# Engineering an antibody Fv against ribosomal protein L19

The target was ribosomal protein L19 from Spiralia: MSTLRLQKRLASKVLKCGKNKIWLDPNETNEIANANSRQNIRKLVKDGLIIRKPVKVPSRARVRKNAEARRKGRHMGHGKRKGS

The starting Fv, numbered sequentially along its heavy (H:) and light (L:) chains, was: VH: EVQLVESGGGLIQPGGSLRLSCAASGLTVGYNHMHWVRQAPGKGLEWVSVLHLLGDTDYADSVKGRFTISRNNSKNTLYLQMNSLRAEDTAIYYCARRLPQYLDSWGQGTLVTVSS VL: DIQMTQSPSSVSASVGDRVTITCRASQGNVYKLAWYQQKPGKAPQLLIYAASNLQSGVPPRFSGSGSGTDFTLTITSLQPEDFASYYCQQKDSDSRFTFGGGTKVEIK

Folding the sequences together gives this model.
């Protein structure tokens, strides 16, 4: 898998958000890797291959899932549960 | 929860103008690609227009030059300005959000009737 | 523009039946095909994305398949809530959408 550090940095500037808010379509890595300008990145945003991730709020389903795991005798902890 | 609520439909004569509104909650219009899709009575779905989150627009050939998609981010509202209306523009108009590639959220629509 | 030909235009079926709906693109390389369900008097809802992936909350009796120009939606055991109209849709690289003509699934 090629590194997409340039593409993520450019996308951060184009979308005016932090790199952690950038989603790059993992099924389109080759096409994304070919983007080396802000204009190329804008086209990928337009096409939906790069998106600004929506704001996520911890859900009641996630809370219930953690409680269910503890009842079954497994400690899952507070692992990474927000969209990676 | 995402909600999209269209308004502004009604009865109008050919050649007239209407502006449709789509009030959004649970999403920010300015951070999303937003679309209009219409459905003539008893007919299928027809794509009308997109306003991309970065501001680019596109239109179906049948409406290009007559319709204008826009937004007001402070009101979190998408608009469709429809000019030079024709009988064939009669339809329910839906607003919809694309994420990432597909229309995953739709409003309930507003009816536009163009007749003499 | 890519035209989407959807068939049949309608089908009469009974609860428990298997229903198959097809969608054919006029040009190849359609890769972002979606299926939408529209119940009477309601807005459409996304059912299947990327030809074969079920949207969240969609029952497993729905499935999608196909690639290139030919795509299929299958309902393996029709339920009362499945009587609706179904539309395929493609998106090109300029984010222009084209819908199929629709298939109305009616109770027999």
């Amino acid at each position: 898998m090629s590194t997409l550090r340039l593409q993520k940095r450019l996308a951060s500037k184009v979308l005016k958000c932090g790199k952690n808010k950038i989603w790059l379509d993992p099924n389109e890595t080759n096409e994304i890797a070919n983007a080396n300008s802000r204009q190329n990145i804008r086209k990928l945003v337009k096409d939906g291959l790069i998106i600004r991730k929506p704001v996520k709020v911890p859900s009641r389903a996630r809370v219930r899932k953690n409680a269910e795991a503890r009842r079954k005798g497994r400690h899952m902890g507070h692992g990474k549960r927000k969209g990676s | 929860e995402v909600q999209l609520v269209e308004s502004g439909g009604g009865l109008i004569q050919p050649g007239g103008s209407l502006r449709l509104s789509c009030a959004a909650s649970g999403l920010t219009v300015g951070y999303n690609h937003m679309h209009w899709v219409r459905q003539a009575p008893g007919k299928g779905l027809e794509w009308v227009s997109v306003l991309h989150l970065l501001g680019d627009t596109d239109y179906a050939d049948s409406v290009k030059g007559r319709f204008t998609i826009s937004r007001n981010n402070s009101k979190n509202t998408l608009y469709l300005q429809m000019n030079s209306l024709r009988a064939e523009d009669t339809a329910i108009y839906y607003c919809a959000r694309r994420l990432p590639q597909y229309l995953d959220s739709w409003g309930q629509g507003t009816l536009v009737t163009v007749s003499s | 523009d890519i035209q989407m030909t959807q068939s049949p235009s309608s089908v009469s079926a009974s609860v428990g039946d298997r229903v198959t709906i097809t969608c054919r693109a006029s040009q190849g390389n359609v890769y972002k095909l979606a299926w939408y369900q529209q119940k009477p008097g309601k807005a459409p809802q996304l059912l299947i994305y990327a030809a074969s992936n079920l949207q969240s909350g969609v029952p497993p009796r729905f499935s999608g398949s196909g690639s290139g120009t030919d795509f299929t939606l299958t309902i393996t055991s029709l339920q009362p809530e499945d009587f609706a109209s179904y539309y395929c849709q493609q998106k090109d690289s300029d984010s222009r959408f084209t819908f199929g003509g629709g298939t109305k699934v009616e109770i027999k």

All structures and binding changes were computed from predicted interfaces, not measured.

## Step 1: H:Tyr31Asp and H:His33Ile

Together, H:Tyr31Asp and H:His33Ile weakened predicted binding. H:Asp31 replaced packing against target Arg52 with a salt bridge, but H:Ile33 lost the histidine's hydrogen bond to the target Val45 backbone and its packing against target Val45 and Lys46. Those losses may have outweighed the new charge pair. The starting design remained the baseline.

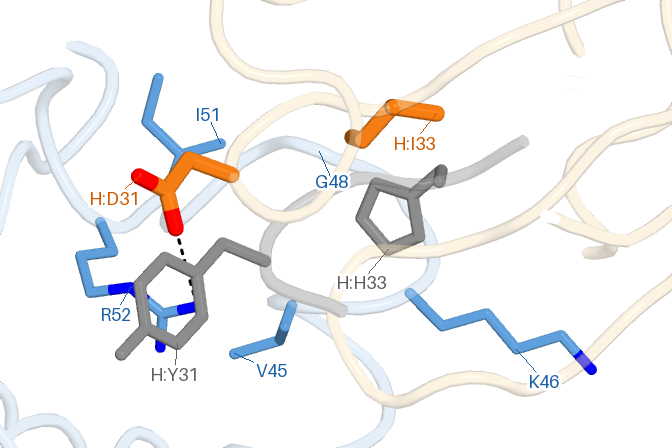
H:Tyr31Asp and H:His33Ile (old side chains gray, new orange) beside target Val45, Lys46 and Arg52 (blue). In every panel, a dashed line is a polar contact in that particular model; the text goes by what most predictions agree on, which may be fewer bonds.

## Step 2: L:Lys32Pro

L:Lys32Pro left predicted binding about the same and was not kept. Salt bridges to target Asp25 and Glu28 disappeared, while the Fv shifted and L:Tyr31 settled against target Asp47 and Leu49, perhaps compensating.

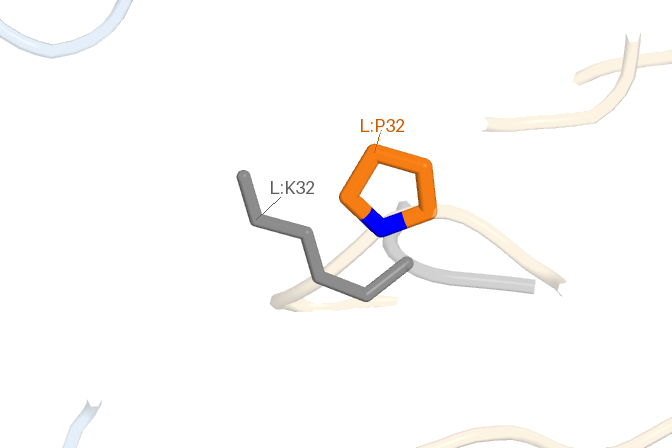
L:Lys32Pro, with the old binder superimposed on the new pose.

## Step 3: H:Tyr31His and L:Ser95Asn

H:Tyr31His with L:Ser95Asn was predicted to improve binding, and both entered the baseline. H:His31 lay against target Arg52, as tyrosine had. L:Asn95 kept the serine's hydrogen bond to the target Lys46 backbone and also bonded to target Asp47, a plausible source of the gain. The pose shifted, and L:Asp94 lost its salt bridge to target Lys43.

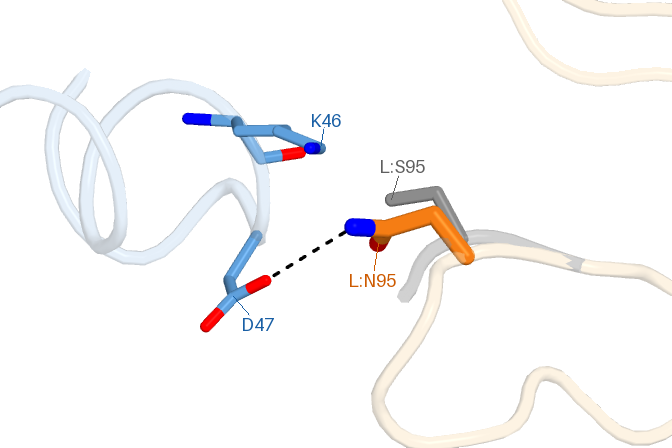
L:Ser95Asn beside target Lys46 and Asp47.

## Step 4: H:Gln101His and L:Phe97Trp

With H:Gln101His and L:Phe97Trp, predicted binding was much weaker, so the baseline stood. H:Gln101 had hydrogen-bonded to the target Asp47 backbone, whereas L:Phe97 had made no consistent target contact. The variant could not be placed reliably, leaving the cause unresolved.

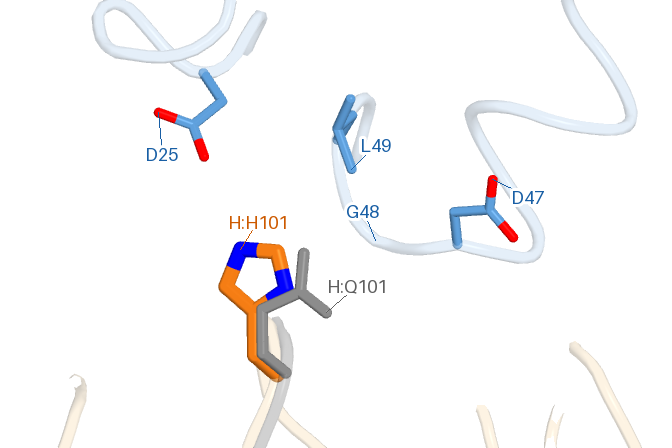
H:Gln101His overlaid on the earlier pose, near target Asp47, Gly48 and Leu49.

## Step 5: H:His52Thr and L:Tyr31Arg

H:His52Thr and L:Tyr31Arg were predicted to impair binding greatly and were discarded. The H:His52 ring had rested against target Lys46, which the smaller threonine hardly reached. L:Arg31 lost only a glancing contact with target Glu28. The missing ring was a plausible cause, although neither mutation was tested alone.

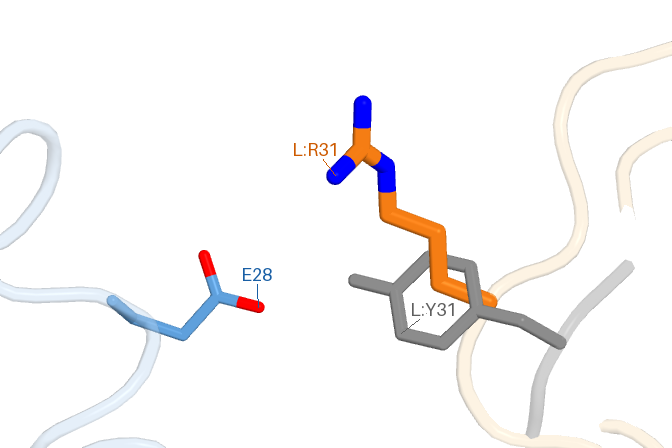
L:Tyr31Arg near target Glu28.

## Step 6: L:Asn95Ser

The reversion L:Asn95Ser made predicted binding much weaker. Serine still bonded to the target Lys46 backbone but no longer to target Asp47. This single mutation isolated the value of L:Asn95, whose longer amide side chain probably supplied the reach to engage both residues. Asparagine stayed.

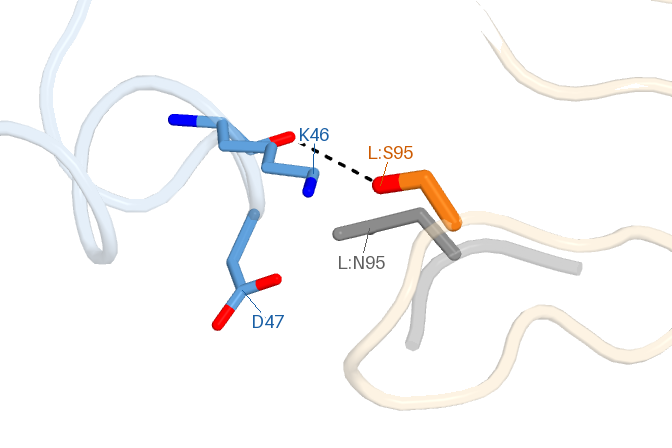
L:Asn95Ser beside target Lys46 and Asp47.

## Step 7: H:His52Asn and H:Leu99Phe

Combining H:His52Asn with H:Leu99Phe gave weaker predicted binding, and neither was retained. H:Phe99 kept the contact with target Ile51 and extended to target Pro54, but H:Asn52 only grazed target Lys46. H:Gln101 also lost its bond to the target Asp47 backbone. Again, removing the H:His52 ring accompanied a setback.

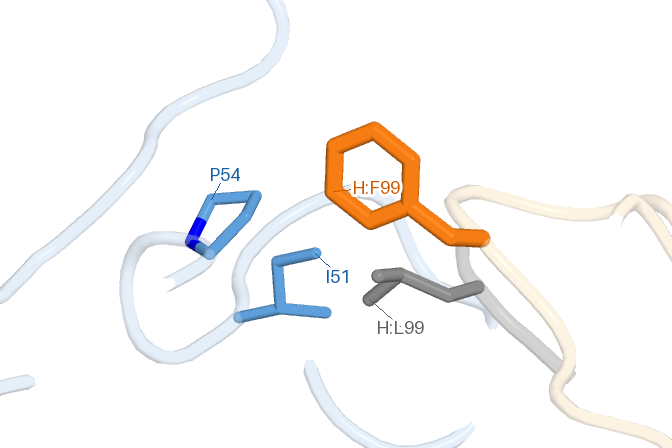
H:Leu99Phe beside target Ile51 and Pro54.

## Step 8: H:Asp56Asn and H:Leu99Tyr

H:Asp56Asn plus H:Leu99Tyr sharply weakened predicted binding, leaving the baseline unchanged. H:Asp56 had formed a salt bridge with target Lys46, and H:Leu99 had packed against target Ile51. Lost charge or added bulk could have been responsible, but the modelled complex was too uncertain to tell.

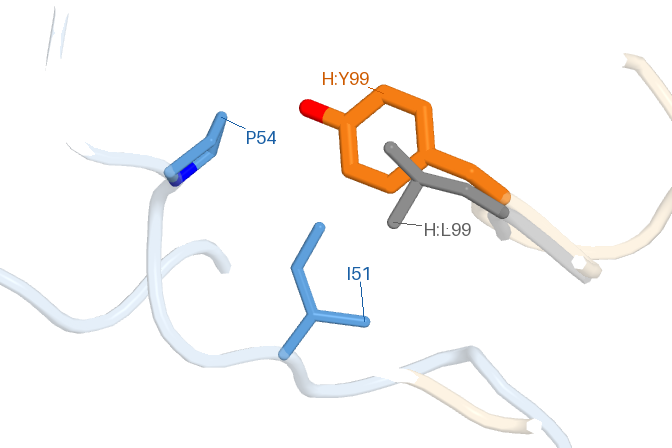
H:Leu99Tyr with target Ile51 and Pro54.

## Step 9: H:Pro100Ala

H:Pro100Ala strengthened predicted binding and joined the baseline. Proline had sat against target Gly48, while alanine only brushed target Asp47, Gly48 and Ile51. In the shifted pose, L:Asn95 also lost its bond to the target Lys46 backbone. The contacts did not explain the gain; removing proline's backbone constraint may have let CDR-H3 settle more favorably.

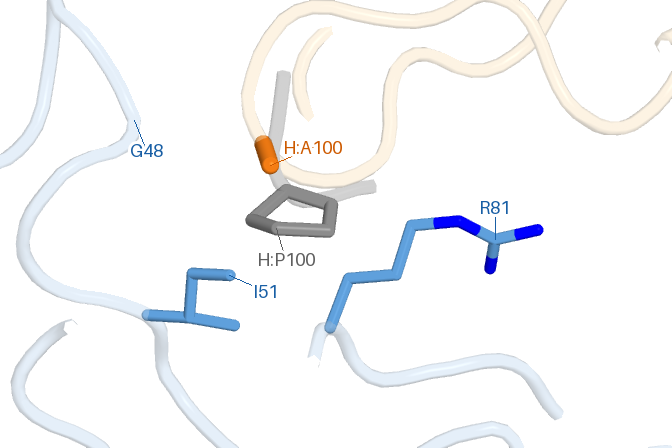
H:Pro100Ala near target Gly48 and Ile51, with the old binder superimposed on the new pose.

## Step 10: H:Leu53Arg and L:Tyr49Phe

H:Leu53Arg and L:Tyr49Phe were predicted to impair binding severely and were dropped. H:Leu53 had packed against target Leu15, while the framework residue L:Tyr49 had no persistent target contact. No dependable pose emerged, but a charged arginine would plausibly suit that hydrophobic spot poorly.

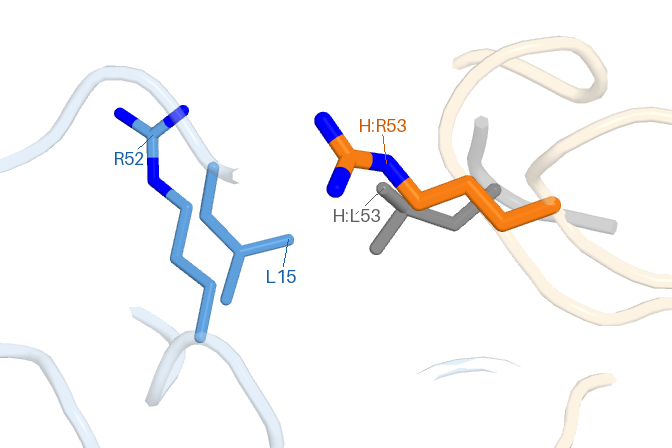
H:Leu53Arg with target Leu15 and Arg52.

## Step 11: H:His31Arg and H:Ala100Leu

After H:His31Arg and H:Ala100Leu, predicted binding was weaker, and the baseline held. Where histidine had packed, H:Arg31 put a positive charge close to target Arg52, probably causing repulsion. H:Leu100 gained packing against target Trp23 and Ile51, but H:Leu99 lost its own contact with that isoleucine as the pose moved.

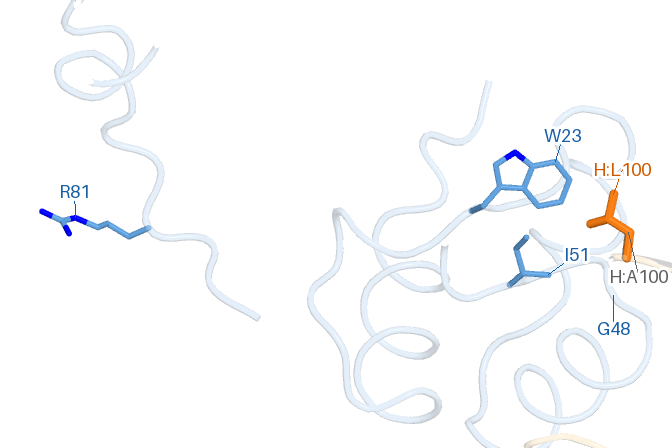
H:Ala100Leu among target Trp23, Gly48 and Ile51.

## Step 12: H:Leu99Ala and H:Gln101Glu

H:Leu99Ala with H:Gln101Glu produced far weaker predicted binding and was rejected. H:Ala99 no longer reached target Ile51, and H:Glu101 lost the glutamine's hydrogen bonds to the backbone of target Asp47 and Gly48. Unlike an amide, a carboxylate cannot donate hydrogen bonds to backbone carbonyls, so both mutations may have contributed.

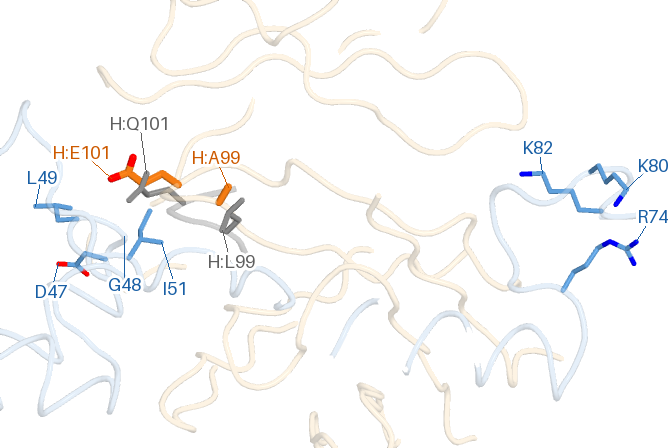
H:Leu99Ala and H:Gln101Glu near target Asp47, Gly48, Leu49 and Ile51.

## Step 13: H:Leu54Arg and H:Asp56Glu

H:Leu54Arg and H:Asp56Glu greatly impaired predicted binding and were not carried forward. H:Leu54 had nestled against target Val14, Arg42 and Val45, while H:Asp56 had paired with target Lys46. Arginine might be unwelcome on this hydrophobic, positively charged patch, and glutamate might be too long, but the variant's placement was uncertain.

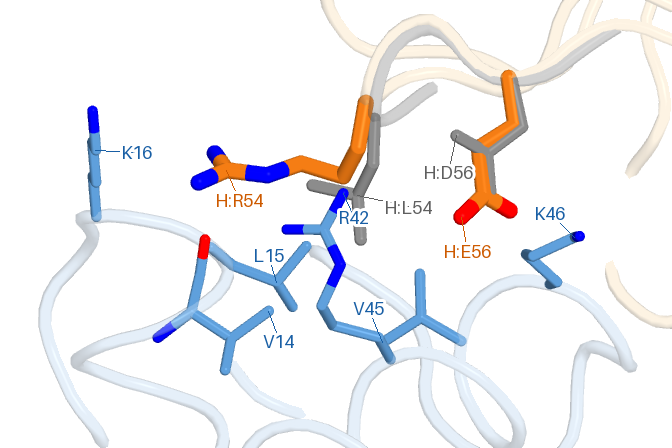
H:Leu54Arg and H:Asp56Glu overlaid on the earlier pose, near target Val14, Arg42, Val45 and Lys46.

## Step 14: H:His31Asn and H:Arg97Pro

With H:His31Asn and H:Arg97Pro, predicted binding was stronger, and the pair entered the baseline. H:Asn31 preserved packing against target Arg52 and added hydrogen bonds to its backbone and side chain. Neither H:Arg97 nor H:Pro97 made steady target contact, though proline may have reshaped the loop, so credit could not be assigned. As the pose shifted, H:Asp56 gained a salt bridge to target Arg42 and L:Asn95 recovered its bond to the target Lys46 backbone.

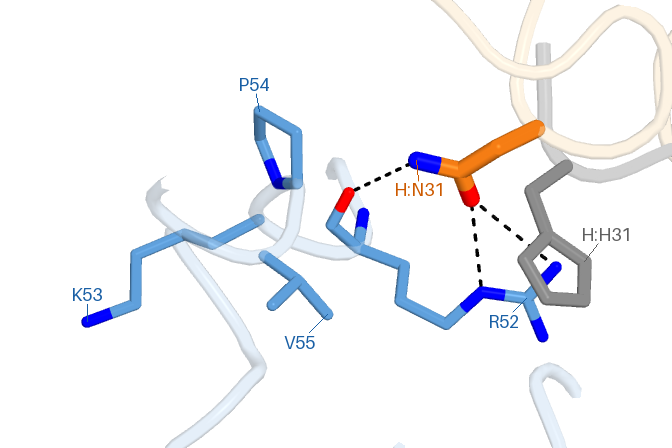
H:His31Asn beside target Arg52, Lys53 and Pro54.

## Step 15: H:Asn31Asp and H:Arg98Gln

H:Asn31Asp and H:Arg98Gln were predicted to impair binding and were set aside. H:Asp31 traded hydrogen bonds and packing at target Arg52 for a salt bridge, while H:Gln98 kept the bond to the target Lys46 backbone. H:His33, H:Leu54 and H:Leu99 each lost some packing. As in step 1, the charge pair apparently failed to offset the accompanying losses.

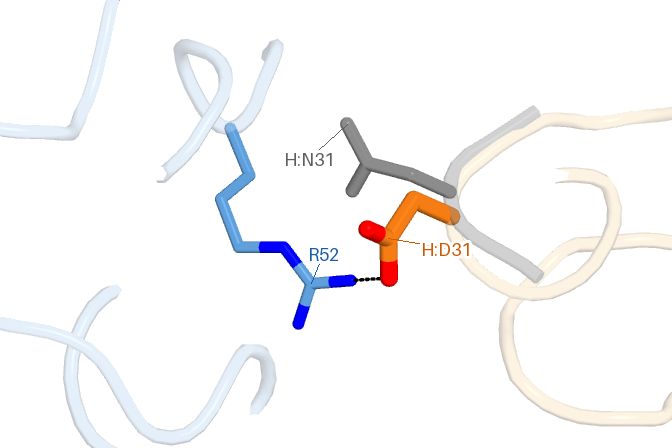
H:Asn31Asp beside target Arg52, with the old binder superimposed on the new pose.

## The final design

The best design came from step 14, with far stronger predicted binding than the start. Its net mutations were H:Tyr31Asn, H:Arg97Pro, H:Pro100Ala and L:Ser95Asn, and its interface was modelled with confidence.

Its sequence was: VH: EVQLVESGGGLIQPGGSLRLSCAASGLTVGNNHMHWVRQAPGKGLEWVSVLHLLGDTDYADSVKGRFTISRNNSKNTLYLQMNSLRAEDTAIYYCAPRLAQYLDSWGQGTLVTVSS VL: DIQMTQSPSSVSASVGDRVTITCRASQGNVYKLAWYQQKPGKAPQLLIYAASNLQSGVPPRFSGSGSGTDFTLTITSLQPEDFASYYCQQKDSDNRFTFGGGTKVEIK

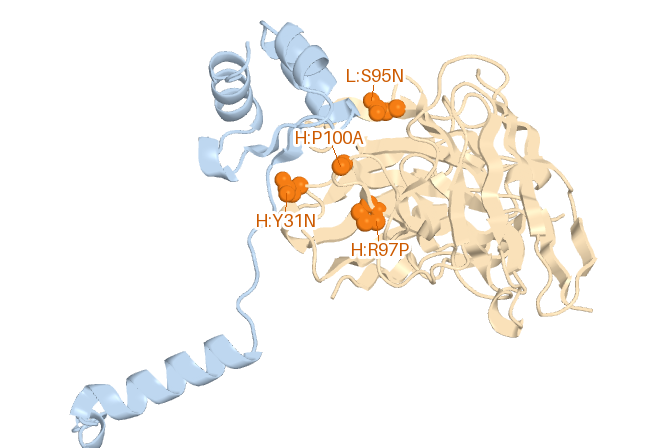
The final complex, with the target pale blue, the binder pale orange and the mutated side chains as orange spheres.

## What this target wants from a binder

The predictions favored hydrogen bonds to the backbone of target Val45 through Asp47, supplied by H:His33, H:Arg98, H:Gln101, L:Lys91 and L:Asn95. Around these, they favored the H:His52 ring against target Lys46, acidic H:Asp56 beside target Arg42 and Lys46, and the neutral amide of H:Asn31 at target Arg52. Hydrophobic H:Leu53 and H:Leu54 covered target Val45, and H:Leu99 covered target Ile51.

Single mutations gave the clearest support to L:Asn95, which also bonded to the target Asp47 side chain, and to small H:Ala100 over proline. Paired mutations argued, less directly, against charge at H:31, arginine at H:53 or H:54, smaller side chains at H:52, resizing H:Leu99 and replacing H:Gln101.